# Designing a minibinder for a CtsR regulator

The target is a CtsR family transcriptional regulator from a Bacillota bacterium.

Target sequence: MASLADLIESYIKQQLRRSENQAIAISRAQLAELFSCVPSQINYVLTTRFTMERGYMIESRRGGGGYIRIVRVDKSDRPRMAEQLLLEIGDEISESQAEQFLASFRELGVLSDKQKRVIRALLQRETAQIGQGRARLRASLLRSLVILIMQCNNENEV

Starting binder: NERRERVLDALREFLERVRRNGADSEETIEKFPEAIKAALLAILFDDDMADEVEEVLEEFRRQ

Computed backbone of the complex, before any changes:
């Protein structure tokens, strides 16, 4: 007999399979209502079944009423994920958009608090020294960060 | 050790050139993308290196 946790896990995995980007957004309250359970049961499933070791990243939305974003990341999908992130950064990016990227990487556990702080300081200092092309330099540095993160994850496999 | 020192020295050299070439810093930055990539890589893999990078940034902020 499948447990409630098993049913919740299967539902989330099914929604990820149907998504184009290997990612879904759903609220903990909606999941709890759908399965007639308390939000703490949803948190239990997320923390035990959707871990980085199992190939998942979880992102919490600030001020979104308990919305979460669940992303499936495996070896075969890493080039597609990197390509999509690079497209979102583009050739120019604002300071606020770049901060949103760093905050997302912190929430996803890709960066520690220290790593985020030092990377932000490096990016801010280097763009502060130029007048024109600031947004272009920022995008170039952030794209380099994404590539390095994906390369590091590949080298640390096993 | 030797690799760590090379990264920090490259970062210091890069920051110094940006300070000296402020009006033309786009060209300076394009010439030294490897120094920035090495610093980013060091921050990603070594918390002690992240502290060292932060100390270098503090040095140049005081100047």

All structures and binding outcomes here are predictions, with no affinity measurements behind them.

## 1. V18R/E54D

The starting binder has no reliable pose, so its Val18 and Glu54 have no known partners. What happens with a positive charge in helix 1 and a shorter acid in helix 3?

Result: Predicted binding is weaker. The variant also lacks a dependable pose, leaving no contacts to explain why.

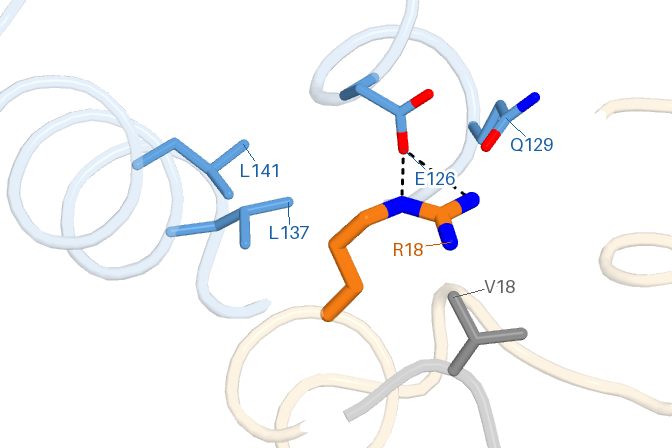
V18R near target Glu126 and Leu137, with the old binder overlaid on the new pose (old side chain gray, new orange, target blue). Only one of the repeated predictions is pictured each time, with dashes for its possible hydrogen bonds; a bond that most other predictions lack is treated as absent in the text.

## 2. R19W/V53W

Binder Arg19 in helix 1 and Val53 in helix 3 likewise lack assigned contacts. How do two bulky tryptophans fare?

Result: The pair weakens predicted binding. Placement remains uncertain, so neither ring can be singled out.

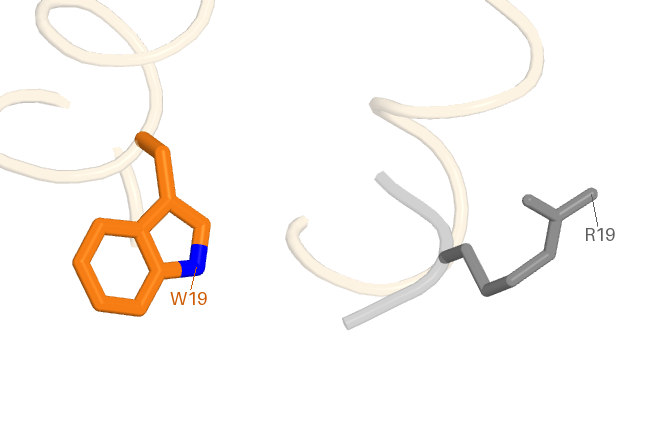
R19W, with the old binder overlaid on the new pose and no target residue close enough to draw.

## 3. I43V/A50E

Neither Ile43 in binder helix 2 nor Ala50 in helix 3 has an established partner. What comes of trimming one and charging the other?

Result: Binding is predicted to be weaker, and no trustworthy pose emerges to show the cause.

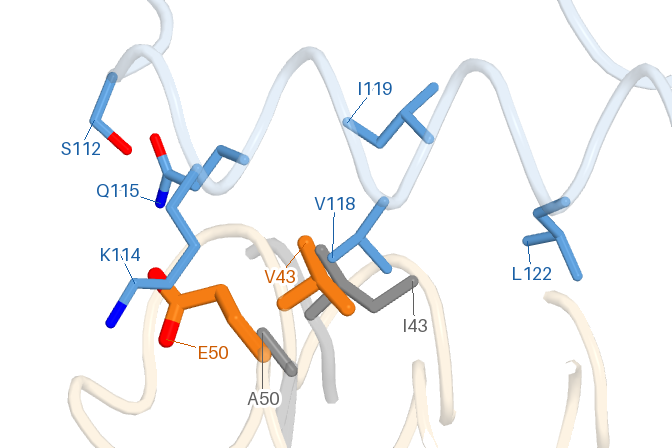
I43V/A50E with target Lys114, Gln115, Val118 and Ile119.

## 4. I29F/A50T

Binder Ile29 in helix 2, like Ala50, has no defined contacts. Do an aromatic ring and a small polar branch change anything?

Result: Predicted binding is about the same. Phe29 lies against target Arg136 and Leu137, and Thr50 against Lys114 and Val118, but these contacts bring no clear gain. The starting binder remains the parent sequence.

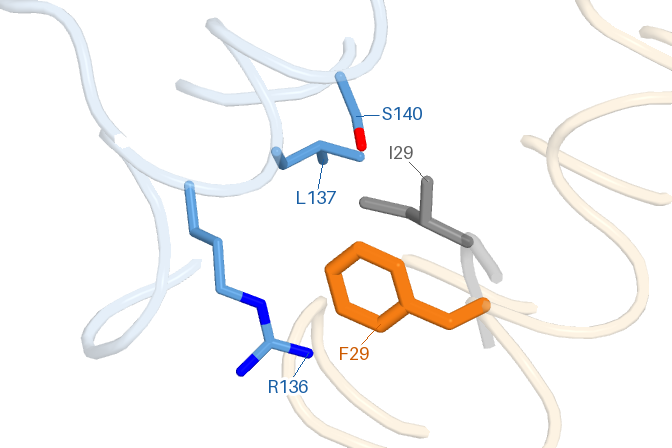
I29F near target Arg136, Leu137 and Ser140, with the old binder overlaid on the new pose.

## 5. L40G

Binder Leu40 sits in helix 2, its partners unresolved. What does removing its side chain do?

Result: Predicted binding weakens, again without a reliable pose. Glycine offers no hydrophobic side chain and tends to destabilize helices, either of which could be responsible.

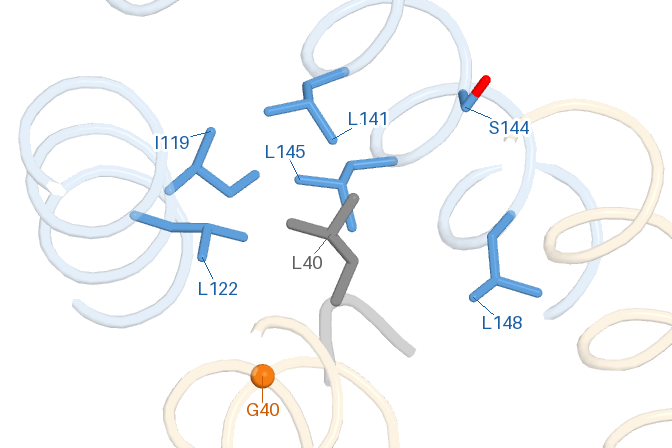
L40G with target Ile119, Leu122, Leu141 and Leu145.

## 6. F32L

Binder Phe32, also in helix 2, has no assigned contacts. How does a smaller, aliphatic side chain compare?

Result: Predicted binding is stronger, and F32L joins the parent sequence. The binder now takes a defined pose. Leu32 only grazes target Glu126 and Leu137, so the benefit may be indirect, perhaps through how the binder's helices settle.

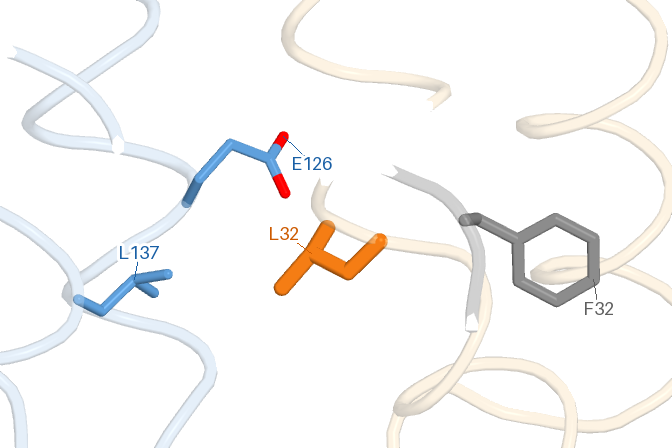
F32L with target Glu126 and Leu137.

## 7. I36M/D51E

Ile36 in binder helix 2 rests on target Leu122, Glu126 and Leu141. Asp51 in helix 3 touches Lys114 and forms a salt bridge with it. Does longer reach matter at these positions?

Result: Predicted binding is essentially unchanged, and the parent sequence stays. Met36 keeps the same partners and Glu51 keeps the salt bridge, although packing on Lys114 is lost, as is binder Ala50's contact with Val118. Preserving hydrophobicity and charge seems to suffice.

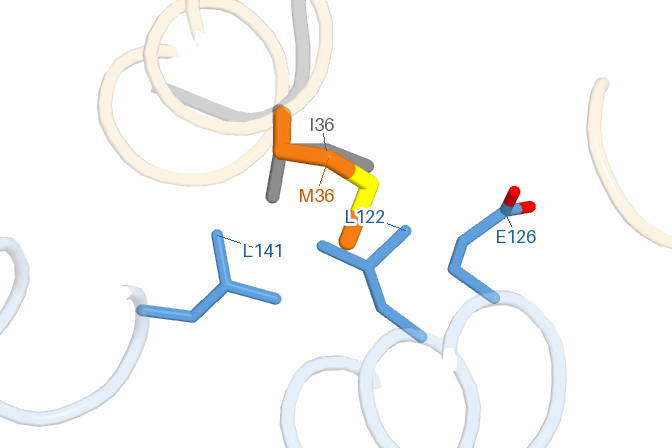
I36M with target Leu122, Glu126 and Leu141.

## 8. A23G/P33E

Binder Ala23, in a loop, and Pro33, in helix 2, make no lasting contact with the target. What follows from a more flexible loop and an acid in place of proline?

Result: Predicted binding is far stronger, and both replacements are kept. Glu33 lies against target Leu137 and hydrogen-bonds to Ser140, while Gly23 brushes Ile130.

The wider interface shifts too. Binder Leu11, Leu15 and Ile29 gain contacts with target Leu122, Glu126 and Ile130, respectively, while Ile36 leaves Glu126 and Leu40 leaves Leu122 and Leu145. Removing proline may let the helix seat better, though the two replacements cannot be credited separately.

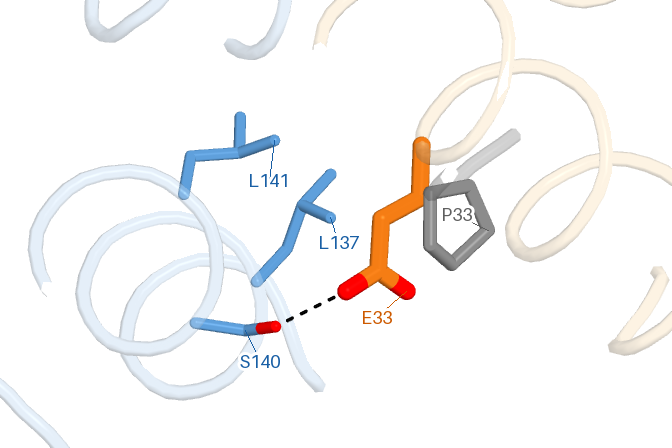
P33E with target Leu137, Ser140 and Leu141.

## 9. A50I/E59D

In binder helix 3, Ala50 touches target Lys114, while Glu59 has no steady partner. What about enlarging the first and shortening the second?

Result: Predicted binding strengthens, and the pair enters the parent sequence. Ile50 reaches both Lys114 and Gln115, plausibly covering their nonpolar stems. Asp59 still makes no lasting contact, so Ile50 is the likelier, though unproven, contributor.

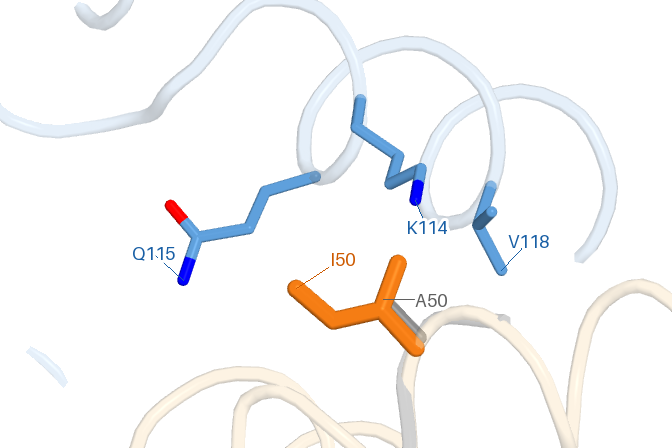
A50I with target Lys114, Gln115 and Val118.

## 10. E33L/L44R

Binder Glu33 contacts target Leu137 and hydrogen-bonds to Ser140. Further along helix 2, Leu44 nestles against Leu145, Leu148 and Ile149. What if the polar site turns hydrophobic and the hydrophobic site turns charged?

Result: Predicted binding is far weaker, and the pose becomes uncertain. Leucine cannot supply the side-chain hydrogen bond, and arginine would bring charge into a nonpolar patch. Either could be costly.

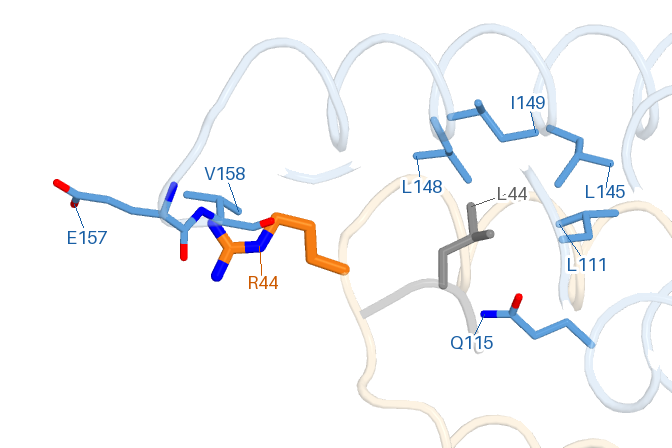
L44R near target Leu145, Leu148 and Ile149, with the variant overlaid on the earlier design's pose.

## 11. I43N/L44Y

Binder Ile43 lies against target Gln115, Val118 and Ile119, with a backbone hydrogen bond to Gln115. Its neighbor Leu44 covers Leu145, Leu148 and Ile149. How do an amide and a phenolic ring serve here?

Result: This variant is far weaker in predicted binding and has no dependable pose. Asparagine probably gives up hydrophobic packing, while tyrosine may be too bulky or polar for leucine's place.

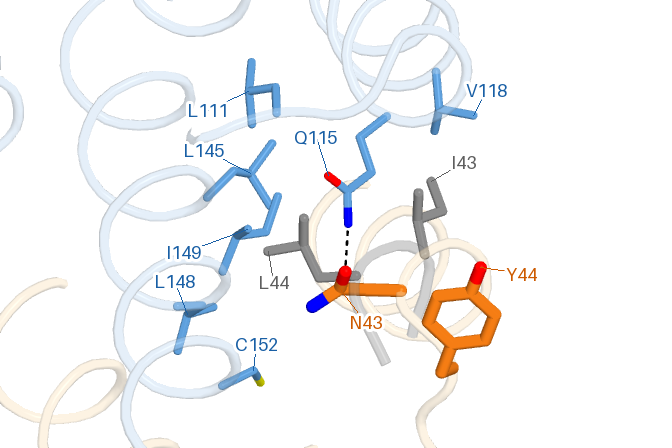
I43N/L44Y with target Gln115, Val118, Leu145, Leu148 and Ile149.

## 12. F45Q/I50V

Phe45 in binder helix 2 leans on target Cys152, and Ile50 on Lys114 and Gln115. What is the effect of a polar replacement for the ring and one fewer carbon at position 50?

Result: Predicted binding becomes much weaker, with no reliable placement. Since even alanine at position 50 allowed a defined pose, losing Phe45 is the more plausible cause.

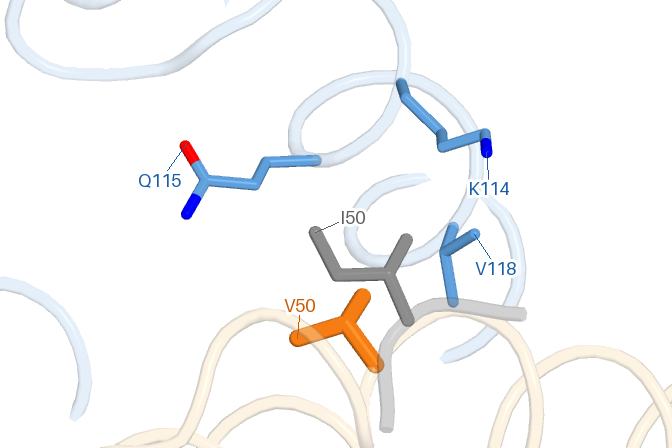
I50V near target Lys114, Gln115 and Val118, with the variant overlaid on the earlier design's pose.

## 13. L44K/V53T

Binder Leu44 meets target Leu145, Leu148 and Ile149, while Val53 meets Val118 and Leu122. Can lysine's long chain and threonine's valine-like shape stand in?

Result: Far weaker binding is predicted, and the pose is no longer clear. Both replacements put polar groups against hydrocarbon. All three variants that replace Leu44 fare much worse, suggesting a need for aliphatic packing there, although each carries a second change.

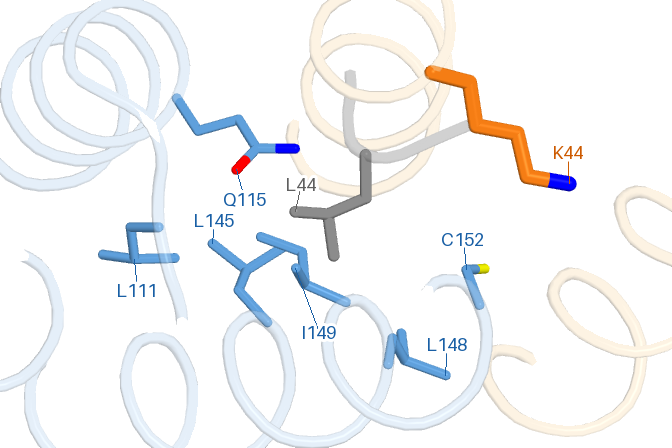
L44K with target Leu145, Leu148 and Ile149.

## 14. A39I/L57Y

Ala39 in binder helix 2 just reaches target Leu122. Leu57 in helix 3 rests on Leu122 and Glu126, with a backbone hydrogen bond to Arg125. What does extra bulk do at both sites?

Result: Predicted binding is much weaker, and no convincing pose remains. Two larger side chains may crowd the area around Leu122.

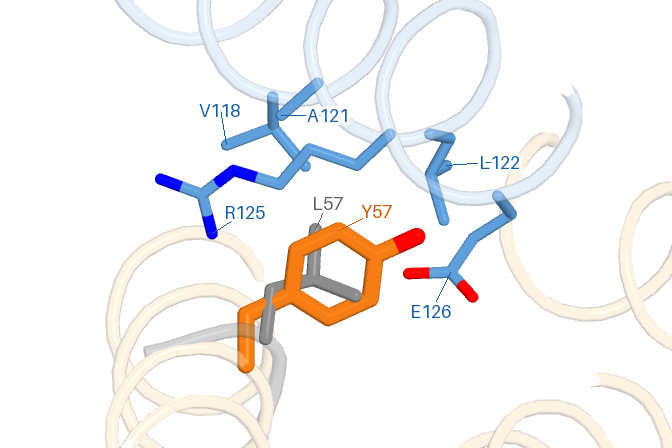
L57Y with target Leu122, Arg125 and Glu126.

## 15. F60W

Phe60, late in binder helix 3, lightly touches target Glu126. How does a larger ring perform?

Result: Predicted binding weakens. Trp60 only skims Glu126 and Gln129, apparently adding bulk without useful packing, though these faint contacts do not explain the loss.

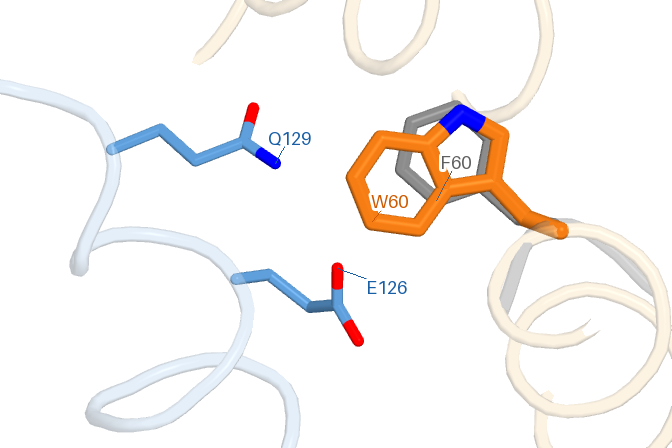
F60W with target Glu126 and Gln129.

## 16. F45E/E54D

Binder Phe45 contacts target Cys152, while Glu54 forms a salt bridge with Arg117 and touches Val118. What happens with an acid at position 45 and a shorter one at 54?

Result: Binding is predicted to be far weaker, with the pose unresolved. As with glutamine, a polar group at position 45 may suit Cys152 poorly. Aspartate may also fall short of Arg117.

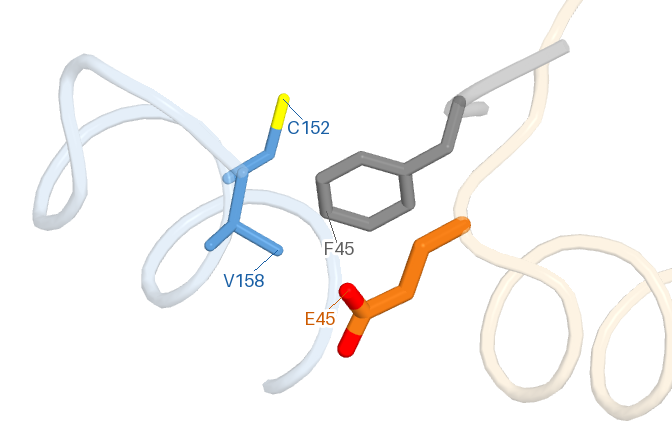
F45E near target Cys152 and Val158, with the variant overlaid on the earlier design's pose.

## 17. L57F

Binder Leu57 contacts target Leu122 and Glu126 and makes a backbone hydrogen bond with Arg125. How does a ring without tyrosine's hydroxyl behave?

Result: Predicted binding is weaker. Phe57 keeps the packing partners but loses the hydrogen bond. Binder Asp24 and Leu32 gain contacts with target Ile130, and Asp24 hydrogen-bonds to the Gly131 backbone. However, Leu11, Leu15 and Leu40 lose Leu122, Glu126 and Leu123, respectively. The ring seems to nudge the binder out of position, consistent with the tyrosine variant.

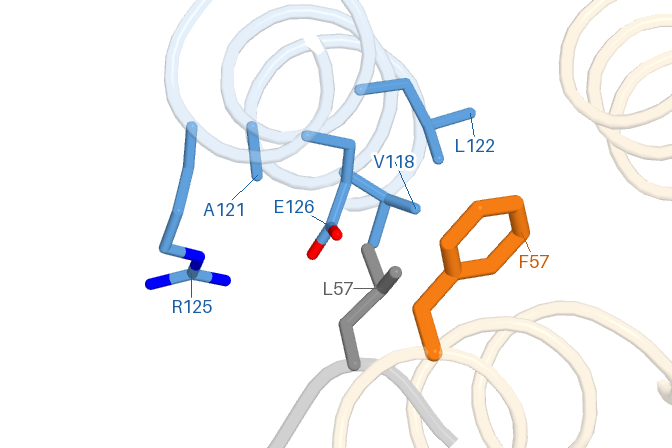
L57F with target Leu122, Arg125 and Glu126.

## What this target wants

The best design is variant 9, carrying A23G/F32L/P33E/A50I/E59D. Its modelled interface is well defined, and its predicted binding is far stronger than at the start.

Final binder: NERRERVLDALREFLERVRRNGGDSEETIEKLEEAIKAALLAILFDDDMIDEVEEVLEDFRRQ

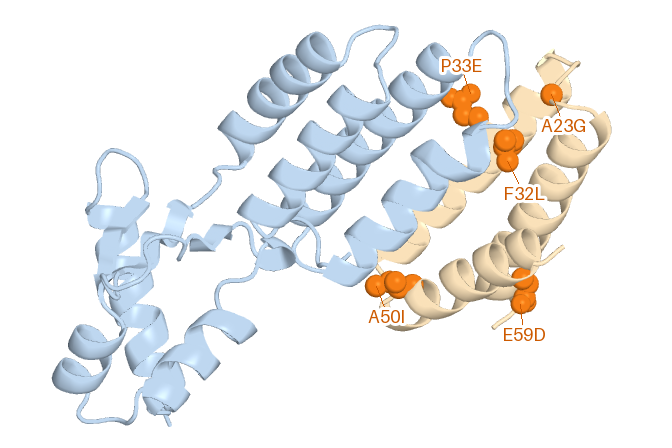
The final complex, with the target pale blue, the binder pale orange and side chains that differ from the start as orange spheres.

The predictions favor a hydrophobic center built from binder helices 2 and 3. Aliphatic Ile36, Leu40, Ile43, Val53 and Leu57 cover target Val118, Ile119, Leu122, Leu123 and Leu141. Binder Leu41, Leu44 and aromatic Phe45 extend this over Leu145, Leu148, Ile149 and Cys152. Leu11, Leu15, Val18 and Ile29 add packing from Leu122 to Ile130, and Ile50 meets Lys114 and Gln115.

Around that center, the model favors matched polar groups. Binder Glu33 and Lys37 hydrogen-bond to target Ser140 and Ser144, while Asp51, Glu54 and Glu58 pair with Lys114, Arg117 and Arg125.

Single replacements favor leucine over phenylalanine at binder positions 32 and 57, and disfavor glycine at 40 and tryptophan at 60. Paired replacements suggest, less conclusively, avoiding polar or charged side chains at 43, 44, 45 and 53.